# Editing a nanobody against single-stranded DNA-binding protein

The target is single-stranded DNA-binding protein: MEMIARVTIRGAKTWVGNMDGKQLDTGKIYTDVELRGEDSKGTCTQELKCESSAVVKAIIHNPFPFIAEVSMVETSNGKDKGGQKVVTSIKPLQRAEAEPKKA

The starting nanobody, numbered sequentially along its chain: QVQLVESGGGLVQAGGSLRLSCAASGSFSRIVEMGWYRQAPGKERELVAAINDGGNTEYADSVKGRFTISRDNAKNTVYLQMNSLKPEDTAVYYCNFGLEDEIGGGVLEIEYWGKGTPVTVSS

Structure prediction before any mutation:
């Protein structure tokens, strides 16, 4: 099942290396989410795990922030949260301007 | 985990009717929008009909007056009643749900797509 979201990406990071003989390959993006609750308003930035560093490397050279369409899958074996969403691809849509946006 | 279950497709004669159903189950905060898209061979996927949280509907011009979208909020199900079917309506029909999912301290709207239900209208 395909999951797609349109997000403002505020940042990204990746790590590929060897630690104690183990290969590590990670990617993460930072996106705005809407605050919800009786006394809540606005957005905050949350971390989303990427499938690998390659997902981030494909978009790391964009000017940040930018708006993108992200494709995701959900693992059936997600810890602590009843499923974990993992970003599999990122398609930049339009350069986000460097001003605050309402979600 | 969210699941979408589509049903109601098949083969029908021109002028006939079909009713498509798509039910969402699993963990999500809220349904924001539900809809139907279709894709005929060699063509791009196009919107057929959508219904939002407030009950407002949108239809493609080619189906207005013939198709009706409706919902059952208690069952998290969207329906497409397709009347006066034409051979041009032949396509794979996909249900689409916009759901608000909790991510960290907030929510994100995520679009979920069904597997697709083939509809064939013979002349």
């Amino acid at each position: 099942m395909e999951m797609i979201a349109r997000v403002t990406i505020r940042g990204a990071k990746t790590w590929v290396g060897n630690m104690d003989g183990k290969q590590l390959d990670t990617g993460k993006i930072y996106t705005d989410v809407e605050l919800r609750g009786e006394d809540s308003k606005g957005t905050c930035t949350q971390e989303l795990k990427c499938e690998s560093s390659a997902v981030v490397k494909a978009i790391i050279h964009n000017p940040f922030p930018f708006i993108a369409e992200v494709s995701m899958v959900e693992t059936s074996n997600g810890k602590d949260k009843g499923g974990q969403k993992v970003v599999t691809s990122i398609k930049p849509l339009q350069r986000a301007e460097a001003e605050p946006k309402k979600a | 985990q969210v699941q979408l279950v589509e049903s109601g497709g098949g083969l029908v004669q021109a002028g006939g009717s079909l009713r498509l159903s798509c039910a969402a189950s699993g963990s999500f905060s809220r349904i924001v929008e539900m809809g139907w898209y279709r894709q005929a061979p060699g063509k791009e996927r196009e919107l057929v009909a959508a219904i939002n949280d407030g009950g407002n509907t949108e239809y493609a011009d080619s189906v207005k007056g013939r198709f009706t979208i409706s919902r059952d909020n208690a069952k998290n199900t969207v329906y497409l009643q397709m009347n006066s079917l034409k051979p041009e309506d032949t396509a794979v029909y996909y249900c689409n749900f916009g759901l608000e999912d909790e991510i960290g301290g907030g929510v994100l709207e995520i679009e979920y797509w069904g597997k697709g239900t083939p509809v064939t209208v013979s002349s």

Every structure and binding outcome here is computed rather than measured.

## Round 1: L108→F and I110→V

In the binder's CDR3 loop, L108 rests against the target's A5 and V7, while I110 sits against target M3, M72 and K85. Does making L108→F and I110→V help or hurt?

Prediction: It hurts, badly. The variant cannot be placed reliably on the target. Both edits keep a hydrophobic side chain, so size and shape may matter here, though either edit could be responsible. The starting design remains the parent.

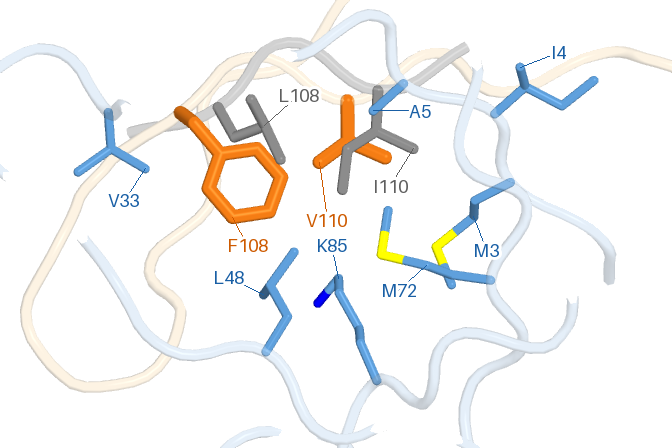
L108→F and I110→V near target M3, A5, M72 and K85, with old side chains gray, new ones orange and target residues blue. Throughout, dashed lines are the polar contacts of just the one model drawn; the text counts only contacts that most of the models share.

## Round 2: D101→S and E111→G

Also in CDR3, D101 forms a salt bridge with target K85, and E111 hydrogen-bonds to target I4, backbone to backbone. Would D101→S with E111→G be a gain or a loss for binding?

Prediction: A gain. S101 gives up the salt bridge and only grazes K85, while G111 keeps the backbone bond, which needs no side chain. In the binder's framework, R45 gains a salt bridge with target E2, and V2 leaves target M1. Shedding negative charge near the acidic E2 may help, but the edits cannot be credited separately. Both enter the new parent.

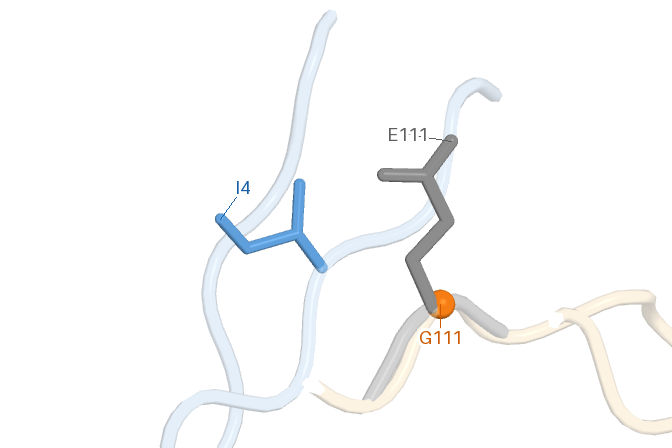
E111→G beside target I4.

## Round 3: V107→T and L108→I

Binder V107 makes a backbone hydrogen bond with target E34 and leans on E34 and R36. Its neighbor L108 touches target A5 and V7. How would binding shift with V107→T and L108→I?

Prediction: It would likely weaken sharply. No dependable binding arrangement emerges. Threonine puts a hydroxyl where a methyl was, and isoleucine moves the branch closer to the backbone. Either could upset a snug fit, and neither is kept.

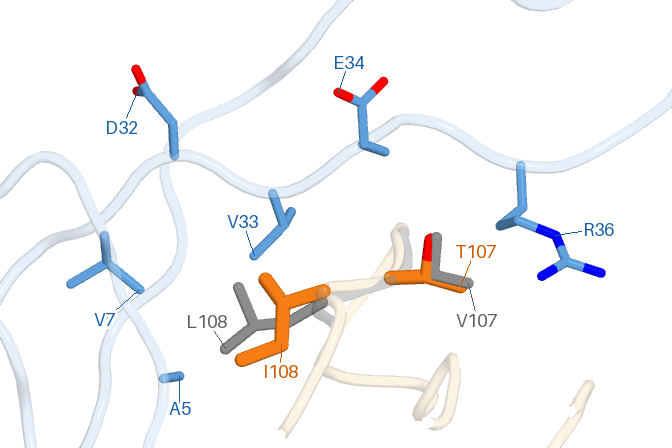
V107→T and L108→I near target A5, V7, E34 and R36.

## Round 4: S101→P and E102→S

Binder S101 brushes target K85, and E102 has no lasting contact with the target. What is the binding consequence of S101→P with E102→S?

Prediction: Greatly reduced binding. The variant finds no convincing position, which such sparse contacts do not explain. Proline might force an awkward bend in CDR3, but it is not tested alone here. The parent stands.

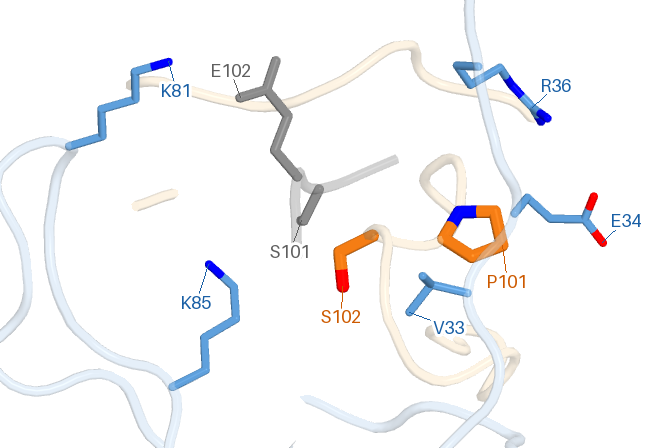
S101→P and E102→S laid onto the parent's pose, near target R36, K81 and K85.

## Round 5: G106→S and V107→T

Binder G106 skims target V33, E34 and L35, just ahead of V107 and its backbone bond to E34. Briefly, what do G106→S and V107→T do to binding?

Prediction: They impair it severely. The model cannot settle on a complex, and both edits are dropped. V107→T also appeared in round 3, making it a suspect, but losing glycine's flexibility could be just as costly.

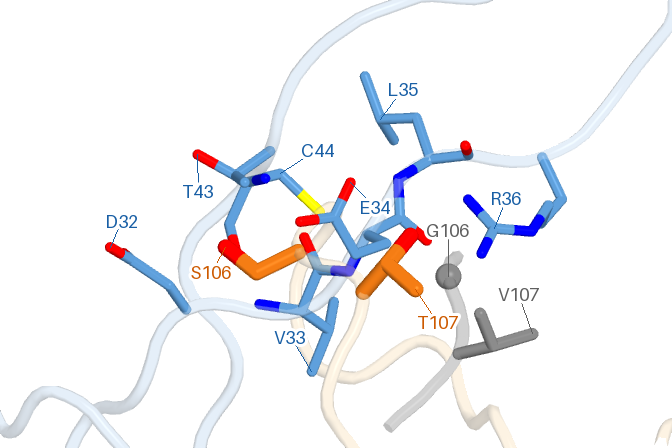
G106→S and V107→T on the parent's pose, beside target V33, E34, L35 and R36.

## Round 6: G105→P

Binder G105, in the middle of a run of glycines in CDR3, lightly touches target L35 and Q46. Does G105→P help or hurt?

Prediction: It hurts a great deal. The placement of the binder becomes uncertain, so the parent keeps its glycine. Proline restricts the backbone, and in this particular sequence that may keep the loop from adopting a useful shape.

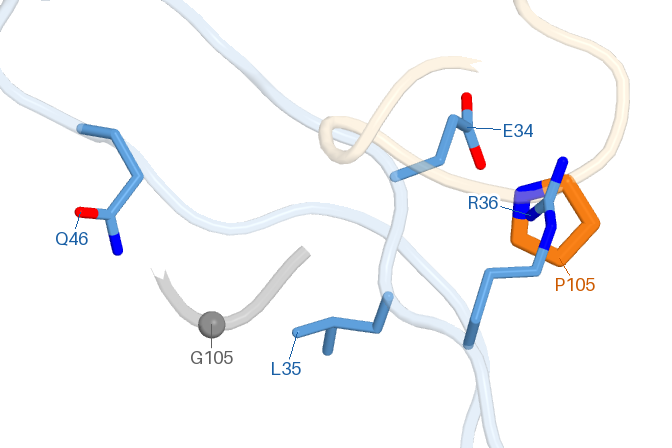
G105→P overlaid on the parent's pose, near target L35, R36 and Q46.

## Round 7: L108→F and G111→E

Binder L108 lies on target A5 and V7, and G111 pairs its backbone with target I4. Would L108→F with G111→E be a gain or a loss?

Prediction: A large loss. No trustworthy complex forms, and the parent is unchanged. The starting design docked with E111, so suspicion falls more on phenylalanine, shared with round 1. Its flat, rigid ring may suit this patch less well than leucine does.

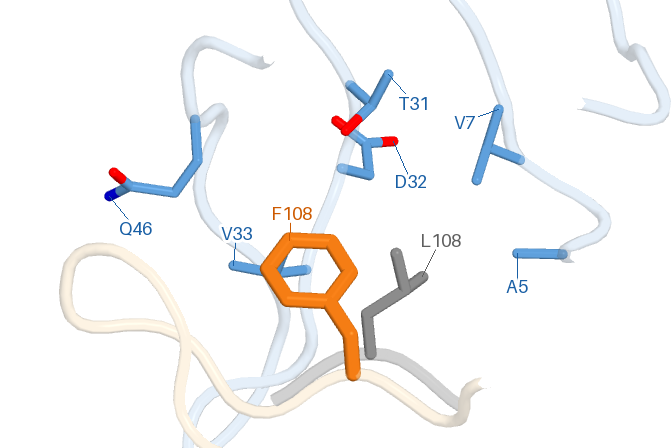
L108→F set on the parent's pose, near target A5, V7 and V33.

## Round 8: S101→H

The small serine at binder position 101 makes only glancing contact with target K85. How would binding shift if the binder took on S101→H?

Prediction: It would probably strengthen. H101 settles against K85, and its ring plausibly covers more of the long lysine side chain than serine can. The gain comes even though binder R45 loses its salt bridge with target E2, binder I103 leaves target L48, and binder L108 leaves target A5. H101 joins the parent.

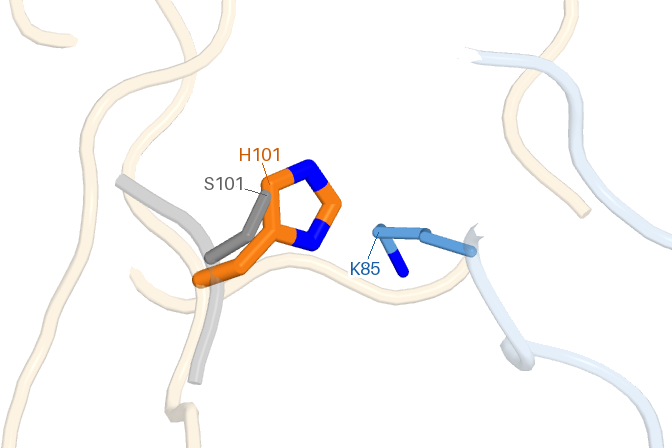
S101→H beside target K85.

## Round 9: G106→K

Binder G106 passes close to target V33, E34 and L35, touching them only faintly. What is the binding consequence of G106→K?

Prediction: Much reduced binding. The nearby acidic E34 might seem a natural partner for lysine, yet the variant has no reliable docked position. Together with round 5, this suggests that the loop needs glycine's small size or backbone freedom here. G106 stays.

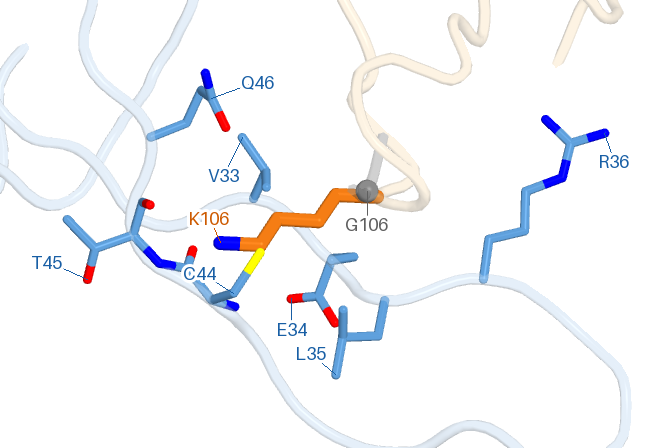
G106→K on the parent's pose, near target V33, E34, L35 and R36.

## Round 10: G104→L and Y112→V

Binder G104 grazes target Q46, while Y112, at the end of CDR3, covers target M1 and M3. In brief, how do G104→L and Y112→V affect binding?

Prediction: They impair it heavily. The binder's position is left unresolved, and neither edit is kept. Leucine may crowd the glycine-rich turn, or valine may be too short to cover the methionines.

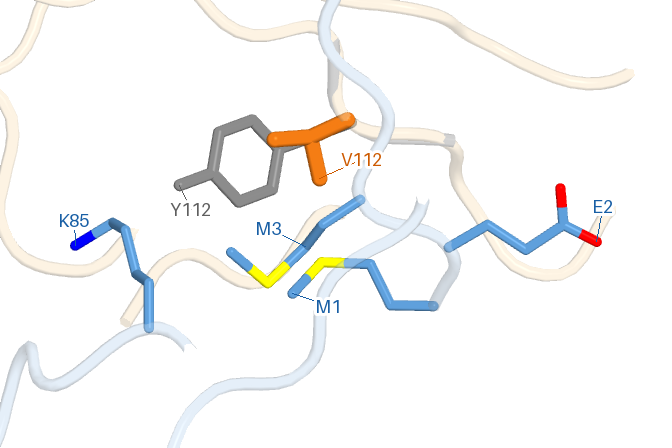
Y112→V laid onto the parent's pose, beside target M1, E2 and M3.

## Round 11: S29→E and Y112→L

S29, in the binder's CDR1, has no consistent target contact, and Y112 lies against target M1 and M3. Does S29→E with Y112→L help or hurt?

Prediction: It hurts. E29 gains a salt bridge with target K85, and L112 still touches both methionines. However, binder L108 trades target V7 for A5, and binder V107 and W113 lose their packing against target E34 and E2, respectively. The new charge pair apparently does not pay for this shift in fit, whichever edit causes it. The parent stands.

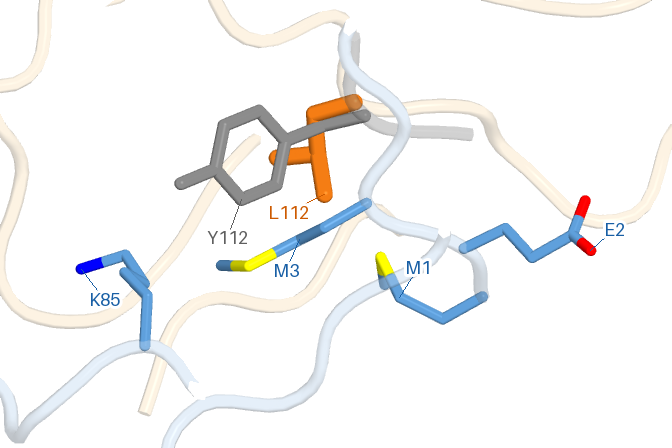
Y112→L beside target M1, E2 and M3.

## Round 12: I110→L

Binder I110 nestles among target M3, M72 and K85. Would I110→L be a gain or a loss for binding?

Prediction: A large loss. This edit alone leaves the model without a credible complex, so I110 stays. Leucine matches isoleucine in size and greasiness but branches farther from the backbone. The site therefore seems to read shape closely, which would also fit round 1, where the shorter valine was present.

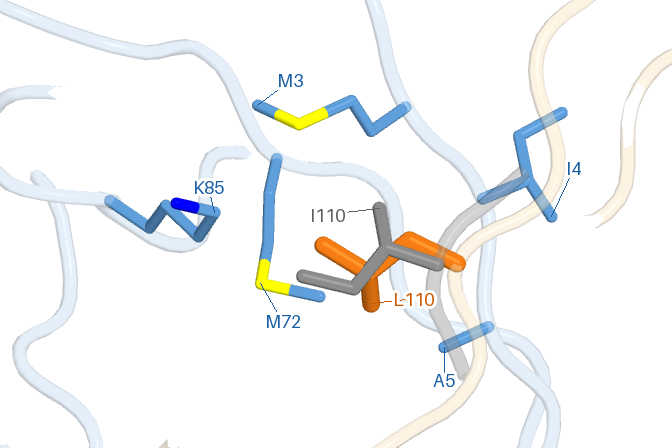
I110→L among target M3, A5, M72 and K85.

## Round 13: E102→Q and G105→P

Binder E102 makes no steady contact, and G105 now brushes target L35, C44 and Q46. How would binding shift with E102→Q and G105→P?

Prediction: It would probably strengthen. Q102 still has no regular partner, but P105 presses against L35, C44 and Q46, offering a nonpolar ring where glycine had no side chain.

The same proline was predicted to be very damaging in round 6. This time it comes with H101 and Q102, so its value appears to depend on the rest of the loop, though the contacts do not show why. Both edits enter the parent.

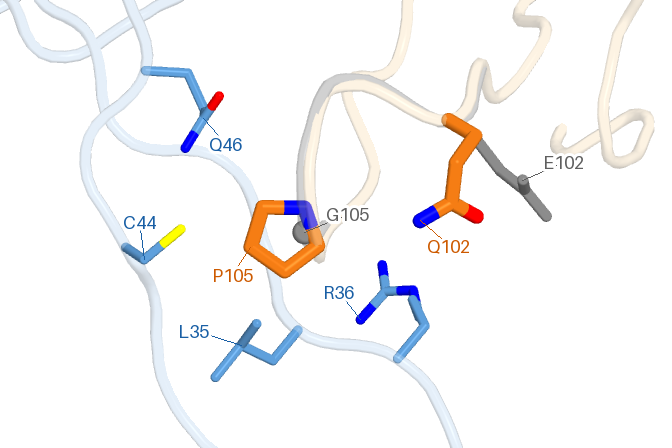
G105→P and E102→Q, with target L35, R36, C44 and Q46.

## Round 14: H101→Y

Binder H101 rests its ring against target K85. What is the binding consequence of H101→Y?

Prediction: Reduced binding. Y101 still lies against K85. Binder I103 and L108 regain target L48 and A5, and P105 adds a backbone hydrogen bond with target R36. Meanwhile, binder Q1 leaves target E74, and V107 loses its packing on target E34. These mixed changes do not clearly explain the drop, though the larger ring may reseat the loop less favorably. H101 stays.

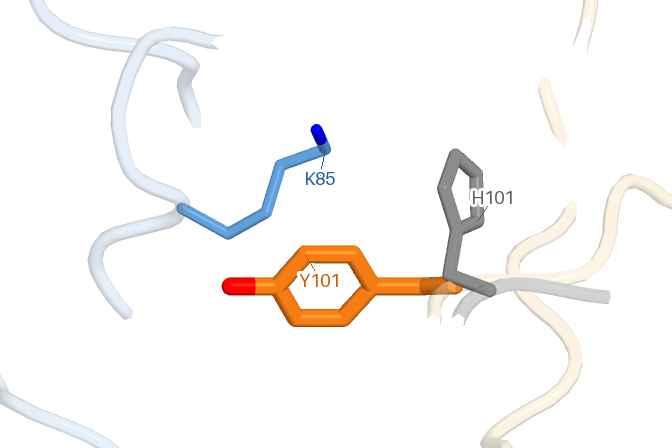
H101→Y beside target K85.

## Round 15: G104→D

Binder G104 sits just before the new proline, in light contact with target Q46. Briefly, what does G104→D do to binding?

Prediction: It impairs it severely. No well-defined complex appears, and the edit is discarded. Charged aspartate here and hydrophobic leucine in round 10 both accompany steep drops, suggesting that the turn depends on glycine itself.

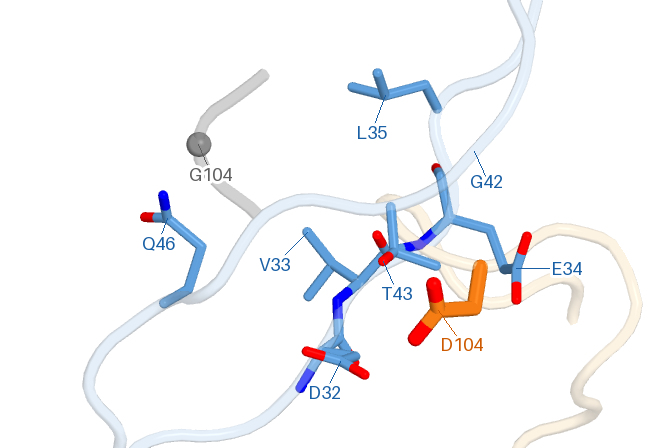
G104→D overlaid on the parent's pose, near target E34, L35 and Q46.

## Round 16: I110→L and Y112→S

Binder I110 contacts target M3, M72 and K85, and Y112 shares M3 while also reaching target M1. Does I110→L with Y112→S help or hurt?

Prediction: It hurts, by a wide margin. The binder cannot be positioned with any certainty, and the parent stands. I110→L did this alone in round 12, so little can be concluded about serine, although a small polar residue would be expected to cover methionines poorly.

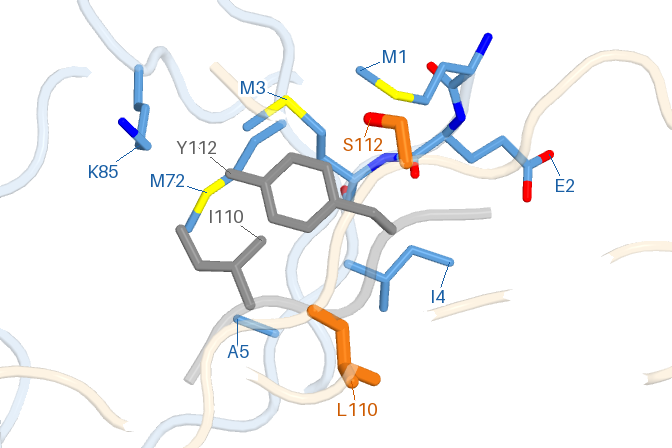
I110→L and Y112→S on the parent's pose, near target M1, M3, M72 and K85.

## Round 17: L108→W and G111→K

In the current parent, L108 touches target V7, and G111 holds its backbone bond with target I4. Would L108→W with G111→K be a gain or a loss?

Prediction: A large loss. W108 spreads across target A5, V7, L48 and M72, and K111 keeps the backbone bond. But binder P105 loses its packing on target Q46, and V107 its packing on target E34. The bulky ring may pry the neighboring loop away, though the lysine could also contribute. Neither edit is kept.

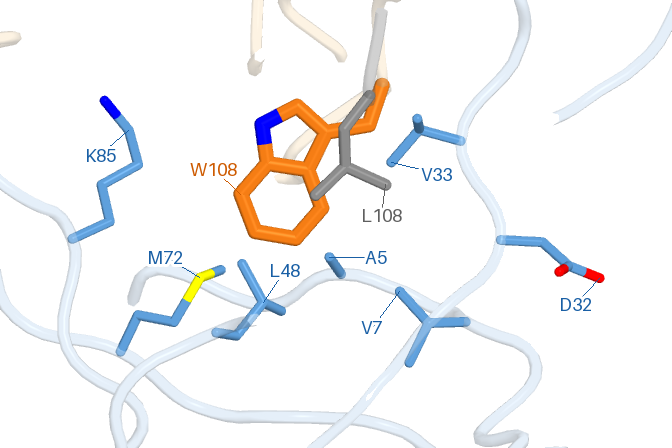
L108→W among target A5, V7, L48 and M72.

## Round 18: I103→R and Y112→M

Binder I103 leans on target V33 and Q46, and Y112 on target M1 and M3. How would binding shift with I103→R and Y112→M?

Prediction: It would likely weaken sharply. The variant lacks a believable placement and is set aside. Arginine brings charge to a partly hydrophobic spot, while methionine gives up tyrosine's broad ring, and either could be the cause.

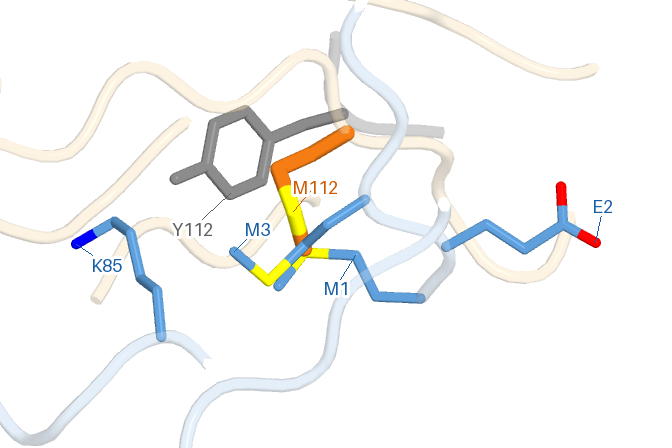
Y112→M laid onto the parent's pose, beside target M1, E2 and M3.

## What the predictions favor

The best design comes from round 13 and carries D101→H, E102→Q, G105→P and E111→G. It is predicted to bind far better than the start, with moderate confidence in the modelled interface.

Its sequence: QVQLVESGGGLVQAGGSLRLSCAASGSFSRIVEMGWYRQAPGKERELVAAINDGGNTEYADSVKGRFTISRDNAKNTVYLQMNSLKPEDTAVYYCNFGLEHQIGPGVLEIGYWGKGTPVTVSS

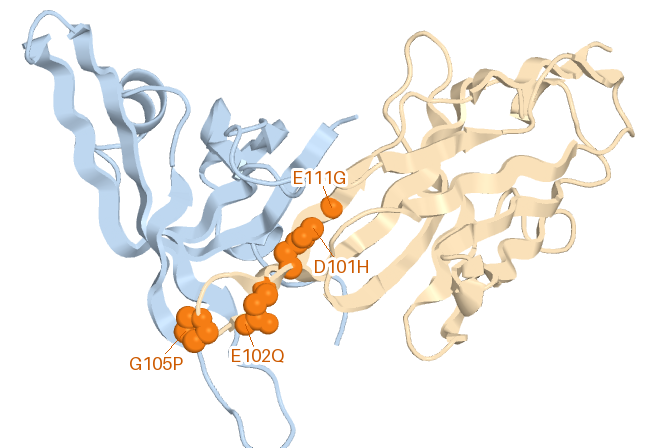
The final complex, with the target pale blue, the binder pale orange and side chains that differ from the start as orange spheres.

The predictions favor a CDR3 that pairs its backbone with the target's strands: binder V107 with target E34, and G111 with target I4, continuing into framework W113 with target E2. Around these bonds they favor closely fitted hydrophobic side chains. Binder I110 meets target M3, M72 and K85, L108 meets V7, Y112 covers M1 and M3, and I103 lies on V33 and Q46. The evidence for exact shape is clearest at 110, since the others were only edited in pairs.

At binder position 101, histidine is preferred to serine or tyrosine against target K85, and a salt bridge to that lysine appears dispensable. Binder E100 keeps its salt bridge with target R36, but was never edited. P105 suits target L35, C44 and Q46, though it is favored only in the loop that also carries H101 and Q102.

The predictions argue against replacing the binder's glycines at 104 and 106, putting aromatic bulk at 108, or assuming that a similar side chain is a safe swap. Added contacts, even a salt bridge, can come with weaker predicted binding when the surrounding fit shifts.